# Shaping a nanobody against an HMA domain protein

The starting design is a 117-residue nanobody that sits against the strands of an HMA domain-containing protein from Alicyclobacillaceae. All structures and binding effects here are computed predictions, not experimental findings.

Target: MSIANILIRKAAADEVRSVSTALNALSGVERAVVDLSTNRISVEFEDDVVNLNQLRKTVQAHGIDVLSEWKEPF

Starting nanobody: QLQLVESGGGLVQAGGSMRLSCAASGFGDIVAMGWHRQAPGKQRELVAKIRGGITYYDDSVKGRFTISRDNTKNTVYLQMNSLKVEDTAVYYCAALTLSPTRFDIYWGQGTQVTVSS

Numbering is sequential along each chain, and residues are the binder's unless marked as the target's. CDR3 lies across target Ile3, Arg31, Val33 and Ser42, while CDR2 pairs with target Glu30 and Glu44. Ala32, His36, Ala94, Leu96 and Ile105 gather around the target's terminal Phe74. Each mutant is built from, and compared with, the incumbent, the best design so far.

## Arg51Glu

Q: Arg51 in CDR2 forms salt bridges with target Glu30 and Glu44 but lies near the positive target Arg31. Is Arg51Glu a good or bad idea for binding?

A: Neither, really. Predicted binding holds steady, and the incumbent stays. Glu51 loses the bridges and sits near the like-charged target Glu44, so those bridges seem dispensable here.

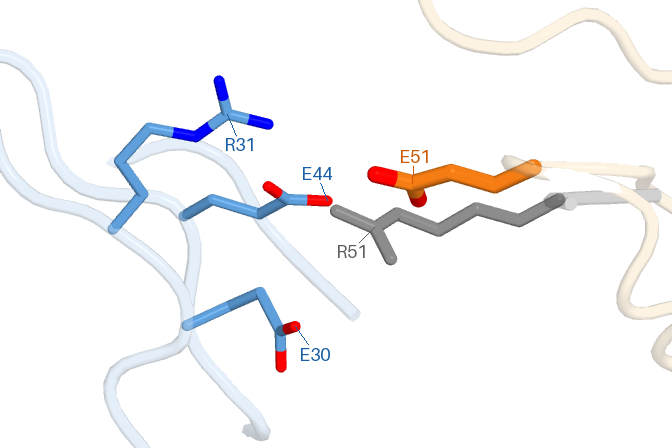
Arg51Glu beside target Glu30, Arg31 and Glu44, with the old side chain gray, the new one orange and target residues blue. Only one of the repeated predictions is pictured each time, with dashes for its possible hydrogen bonds; the text counts only contacts that most of the models share.

## Met33Val

Q: Met33 in CDR1 grazes target Phe74. What happens to binding with Met33Val?

A: It likely stays put, and the swap is not kept. Val33 makes similarly faint contact, and framework Leu46 settles against target Phe74 without evident benefit.

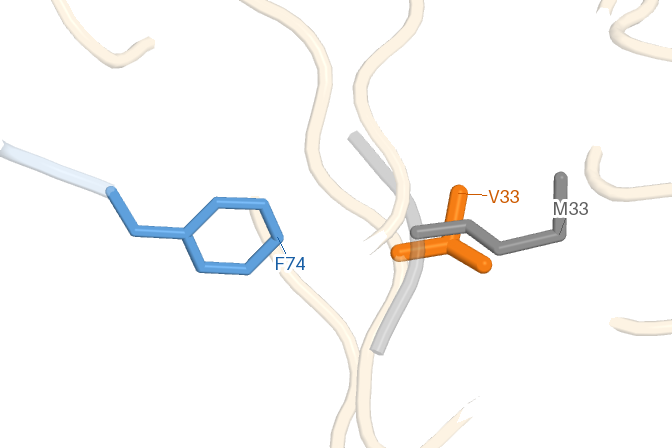
Met33Val beside target Phe74.

## Leu98Trp/Ile105Pro

Q: In CDR3, Leu98 rests on target Arg31 and Val33, and Ile105 on target Ile3, Glu72 and Phe74. Does binding go down after Leu98Trp/Ile105Pro?

A: Yes, predicted binding goes down. The mutant cannot be placed reliably on the target. Tryptophan may crowd the interface, or proline may distort the loop.

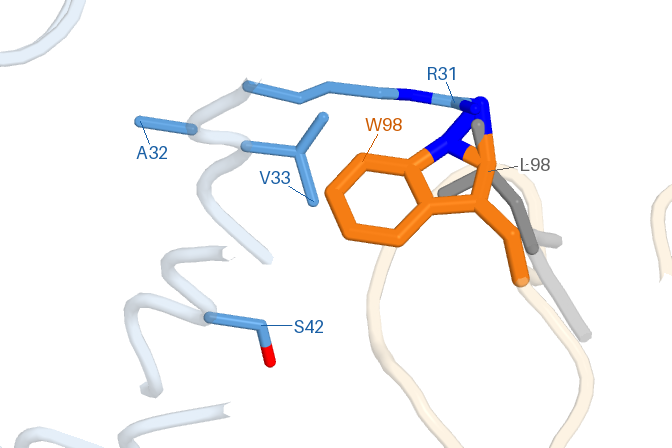
Leu98Trp with target Arg31, Ala32, Val33 and Ser42.

## Phe103Leu

Q: Phe103 in CDR3 covers target Ile3, Arg31, Val33, Ser42 and Glu44. What consequence does Phe103Leu have?

A: Modelled binding becomes stronger, making this the incumbent. Leu103 trades target Val33 for target Val43, Leu98 also leaves target Val33, and Arg102 meets target Asp35. The smaller side chain may fit the strands more comfortably.

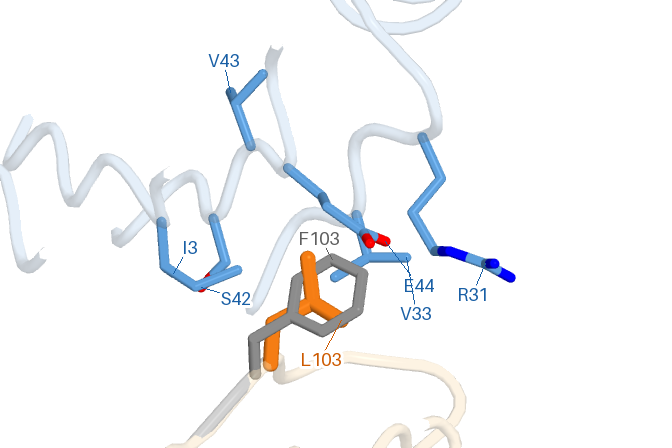
Phe103Leu with target Ile3, Arg31, Val33, Ser42, Val43 and Glu44.

## Arg51Ile/Pro100Ile

Q: Arg51 bridges to target Glu30 and Glu44, while Pro100 in CDR3 brushes target Val33. Is Arg51Ile/Pro100Ile a stronger or weaker binder than the incumbent?

A: A far weaker one in the prediction, with no dependable bound arrangement. Since position 51 tolerates glutamate in the starting design, losing proline's rigidity is a plausible cause, though neither swap is tested alone.

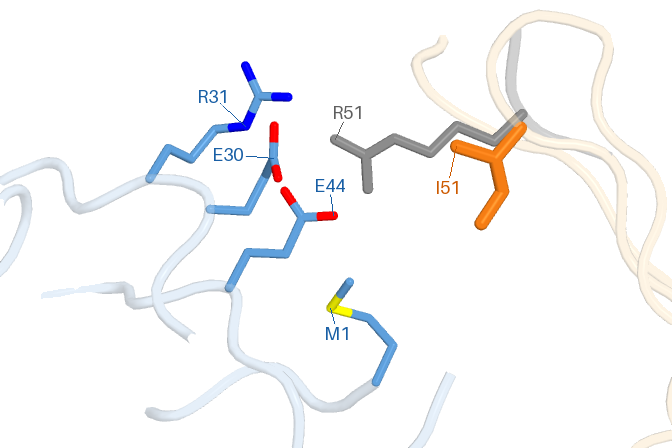
Arg51Ile laid onto the earlier design's pose, with target Met1, Glu30, Arg31 and Glu44.

## Val31Ile/Met33Ile

Q: In CDR1, Val31 lightly touches target Arg31, as Met33 does target Phe74. Could Val31Ile/Met33Ile cost the binder some grip?

A: No, the predicted grip tightens, and both swaps are kept. The isoleucines make only glancing contacts, with Ile31 also reaching target Glu44. The new interactions come from the framework: His36 hydrogen-bonds to the backbone of target Pro73, while Arg44 forms a salt bridge with target Glu72 and Trp107 leans on it. The pair may help by adjusting how the nanobody sits.

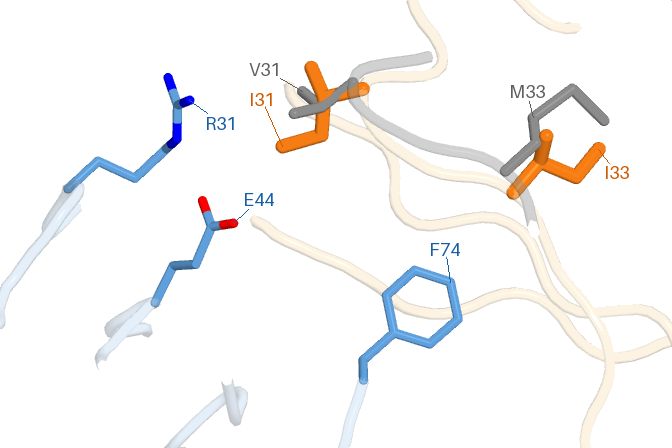
Val31Ile/Met33Ile with target Arg31, Glu44 and Phe74.

## Ile33Leu/Leu96Ile

Q: Ile33 skims target Phe74, and Leu96 in CDR3 presses on target Ile3 and Phe74. Is Ile33Leu/Leu96Ile a good or bad idea?

A: A bad idea, as predicted binding drops. Both positions keep their partners, but the framework links to target Glu72 and Pro73 vanish. Side-chain branching may matter for seating even when size is unchanged.

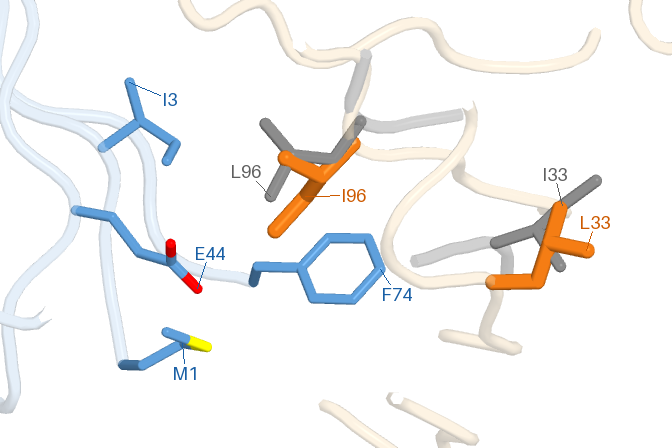
Ile33Leu/Leu96Ile with target Met1, Ile3, Glu44 and Phe74.

## Leu103Phe

Q: Leu103 contacts target Ile3, Arg31, Ser42, Val43 and Glu44. What happens to binding with Leu103Phe?

A: It likely goes down sharply. Phe103 resumes its original contacts, and the framework links to target Glu72 and Pro73 are lost. This ring may shift the binder enough to disturb distant contacts.

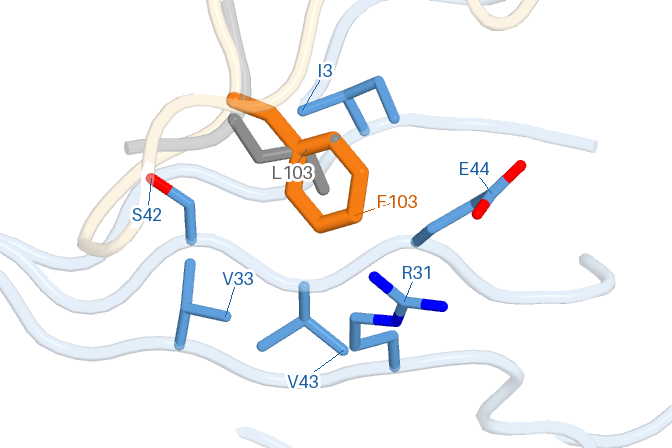
Leu103Phe with target Ile3, Arg31, Val33, Ser42, Val43 and Glu44.

## Gly34Glu/Asp104Tyr

Q: Gly34 in CDR1 just reaches target Phe74, and Asp104 in CDR3 forms a salt bridge with target Arg40. Does binding fall after Gly34Glu/Asp104Tyr?

A: Yes, it is predicted to fall steeply, and no trustworthy placement emerges. Glutamate may force bulk and charge against target Phe74, while tyrosine cannot keep the salt bridge. Either could be responsible.

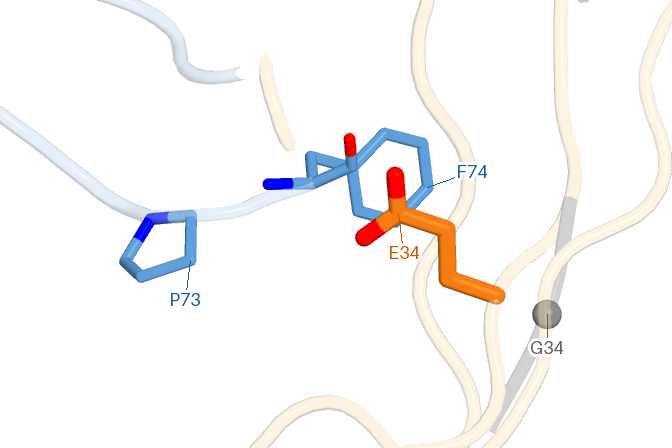
Gly34Glu laid onto the earlier design's pose, with target Pro73 and Phe74.

## Arg51Pro/Arg102Ile

Q: Arg51 pairs with target Glu30 and Glu44, and Arg102 in CDR3 lies near the like-charged target Arg40. What does Arg51Pro/Arg102Ile do to binding?

A: Computed binding becomes weaker. Ile102 and Thr101 engage target Asp35, but Pro51 has no lasting contact, and the His36 hydrogen bond and Trp107 contact disappear. Proline may disturb CDR2, though its share is uncertain.

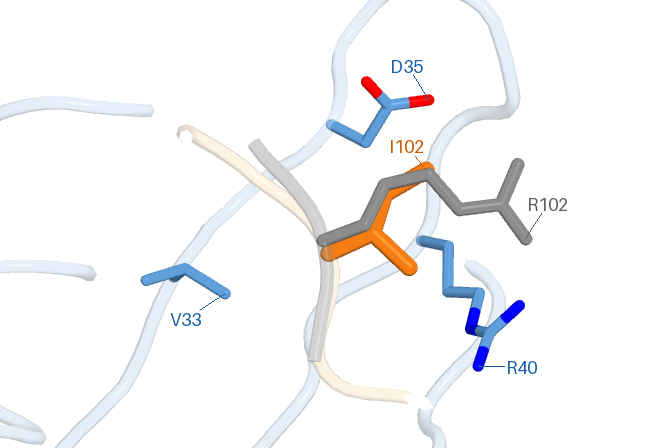
Arg102Ile with target Val33, Asp35 and Arg40.

## Thr101Ser/Leu103His

Q: Thr101 in CDR3 grazes target Val33, Val34 and Asp35, while Leu103 covers the patch around target Ser42. Is Thr101Ser/Leu103His stronger or weaker than the incumbent?

A: It is predicted to be weaker. Ser101 rests on target Asp35 and His103 hydrogen-bonds to target Ser42, but His36, Arg44 and Leu46 lose links to the target's tail. The local gains apparently do not repay those losses.

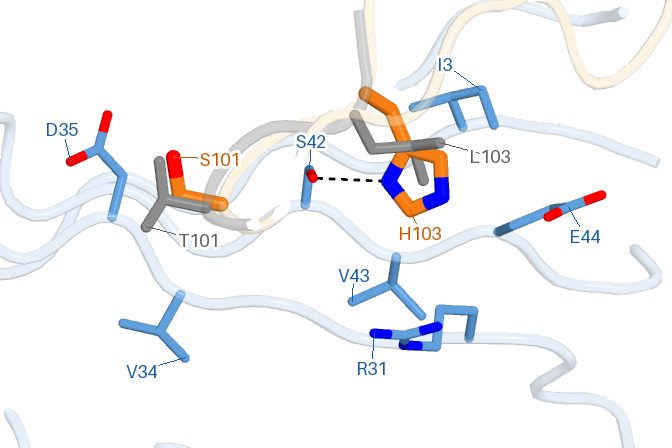
Thr101Ser/Leu103His with target residues including Ile3, Asp35, Ser42 and Glu44.

## Ile54Arg/Leu103Tyr

Q: Ile54 in CDR2 has no stable target contact, and Leu103 lies among target Ile3, Arg31, Ser42, Val43 and Glu44. Could Ile54Arg/Leu103Tyr loosen the grip?

A: No, the modelled grip tightens, and this becomes the incumbent. Tyr103 hydrogen-bonds to target Glu44 and makes backbone hydrogen bonds with target Arg40 and Ser42. Thr101 pairs backbone to backbone with target Asp35. Arg54 finds no steady partner, so tyrosine, with the hydroxyl that phenylalanine lacks, is the likelier contributor, although the swaps are not separated.

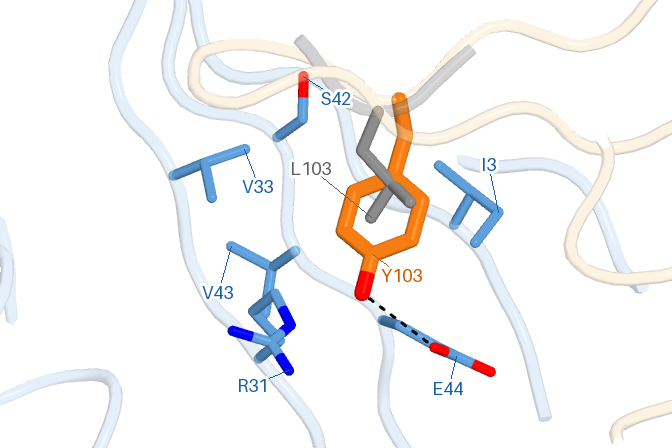
Leu103Tyr with target Ile3, Arg31, Val33, Ser42, Val43 and Glu44.

## Lys49Tyr/Ala94Lys

Q: Lys49 in CDR2 hydrogen-bonds to the backbone of target Phe74, a residue that Ala94 in CDR3 also touches. Is Lys49Tyr/Ala94Lys a good or bad idea?

A: Neither. Expected binding holds steady, and the incumbent stays. Both new residues touch target Phe74, with Tyr49 bonding to the backbone of target Met1 and Lys94 to that of target Pro73. His36 switches its hydrogen bond to target Phe74 and Thr101 loses its backbone bond, so gains and losses may cancel.

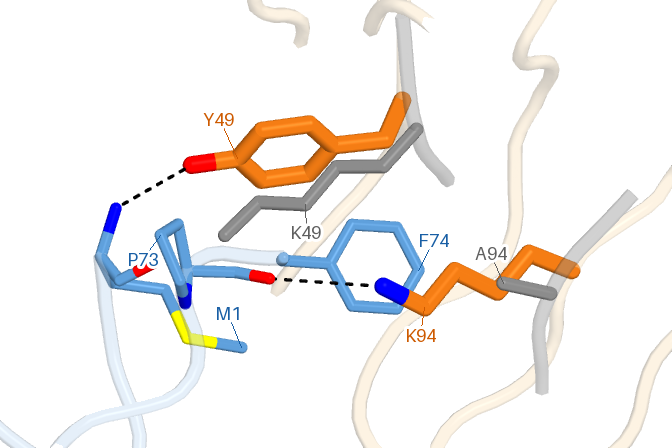
Lys49Tyr/Ala94Lys with target Met1, Pro73 and Phe74.

## Thr101Lys/Asp104Tyr

Q: Thr101 bonds to the backbone of target Asp35, and Asp104 pairs with target Arg40. What happens to binding with Thr101Lys/Asp104Tyr?

A: It likely goes down. Lys101 touches target Asp35 without the backbone bond, Tyr104 has no steady partner, and Arg102 loses its bridge to target Asp35. Losing these polar links probably loosens CDR3.

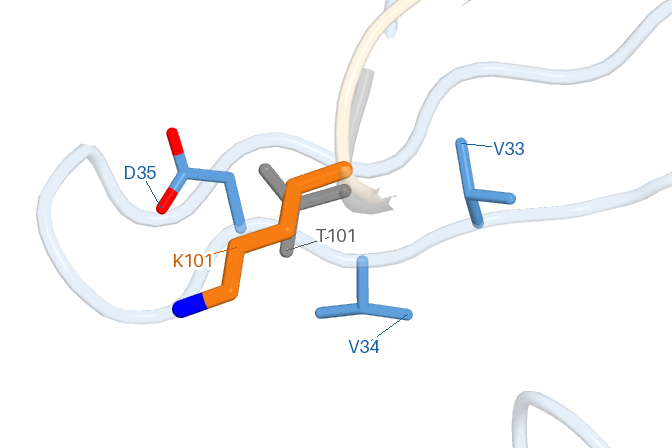
Thr101Lys with target Val33, Val34 and Asp35.

## Tyr103Gln

Q: Tyr103 spreads over the strands and bonds to target Arg40, Ser42 and Glu44. Does binding decline after Tyr103Gln?

A: Yes, predicted binding declines greatly, leaving no convincing bound structure. Glutamine can hydrogen-bond but probably offers too little nonpolar surface for this patch.

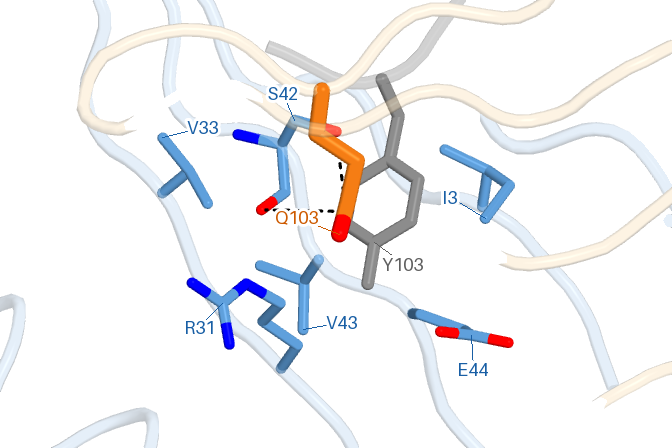
Tyr103Gln with target Ile3, Arg31, Val33, Ser42, Val43 and Glu44.

## Ala94Tyr

Q: Ala94 sits against target Phe74. What consequence does Ala94Tyr have?

A: Modelled binding becomes weaker. Tyr94 still touches target Phe74, but Leu46 no longer does, and the hydrogen bonds from His36 to target Pro73 and Tyr103 to target Ser42 are lost. A rigid ring may crowd a space that accepts flexible lysine alongside Lys49Tyr.

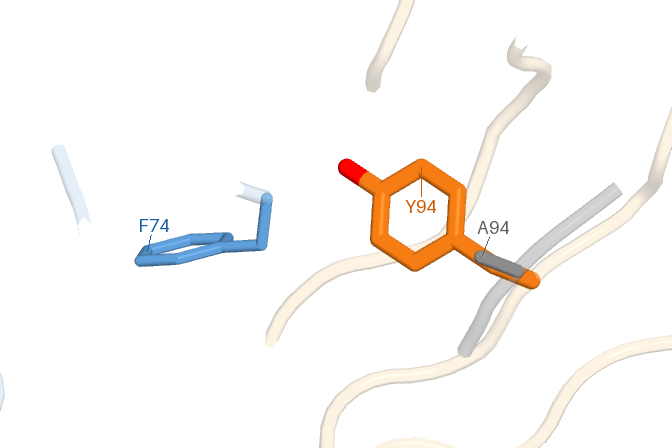
Ala94Tyr beside target Phe74.

## The resulting design and what the target wants

The best design carries Val31Ile/Met33Ile/Ile54Arg/Phe103Tyr. It is predicted to bind far better than the start, with a confidently modelled interface.

Final nanobody: QLQLVESGGGLVQAGGSMRLSCAASGFGDIIAIGWHRQAPGKQRELVAKIRGGRTYYDDSVKGRFTISRDNTKNTVYLQMNSLKVEDTAVYYCAALTLSPTRYDIYWGQGTQVTVSS

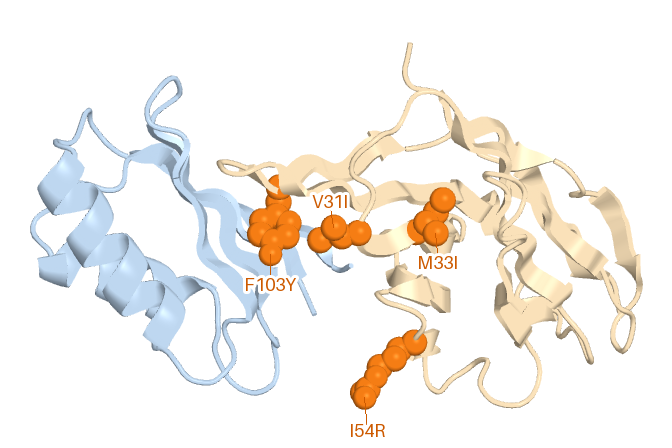
The final complex, with the target pale blue, the binder pale orange and side chains that differ from the start as orange spheres.

On the target's strands, the predictions favor a side chain at position 103 that combines nonpolar packing with hydrogen bonding. Tyrosine features in the best design, leucine beats phenylalanine, and glutamine fares badly. Nearby, they favor keeping Thr101 and Arg102 against target Asp35, and acidic Asp104 against target Arg40.

Around target Phe74, they favor small Ala94, hydrophobic Leu96 and Ile105, and a hydrogen-bond donor at 49. The isoleucine pair at 31 and 33 accompanies a framework hold by His36, Arg44 and Trp107 on target Glu72 and Pro73, and that hold repeatedly erodes in mutants predicted to be weaker.

The predictions argue against tyrosine at 94. Less certainly, because the swaps come in pairs, they also discourage proline at 51 or 105, glutamate at 34, tryptophan at 98 and replacing Pro100.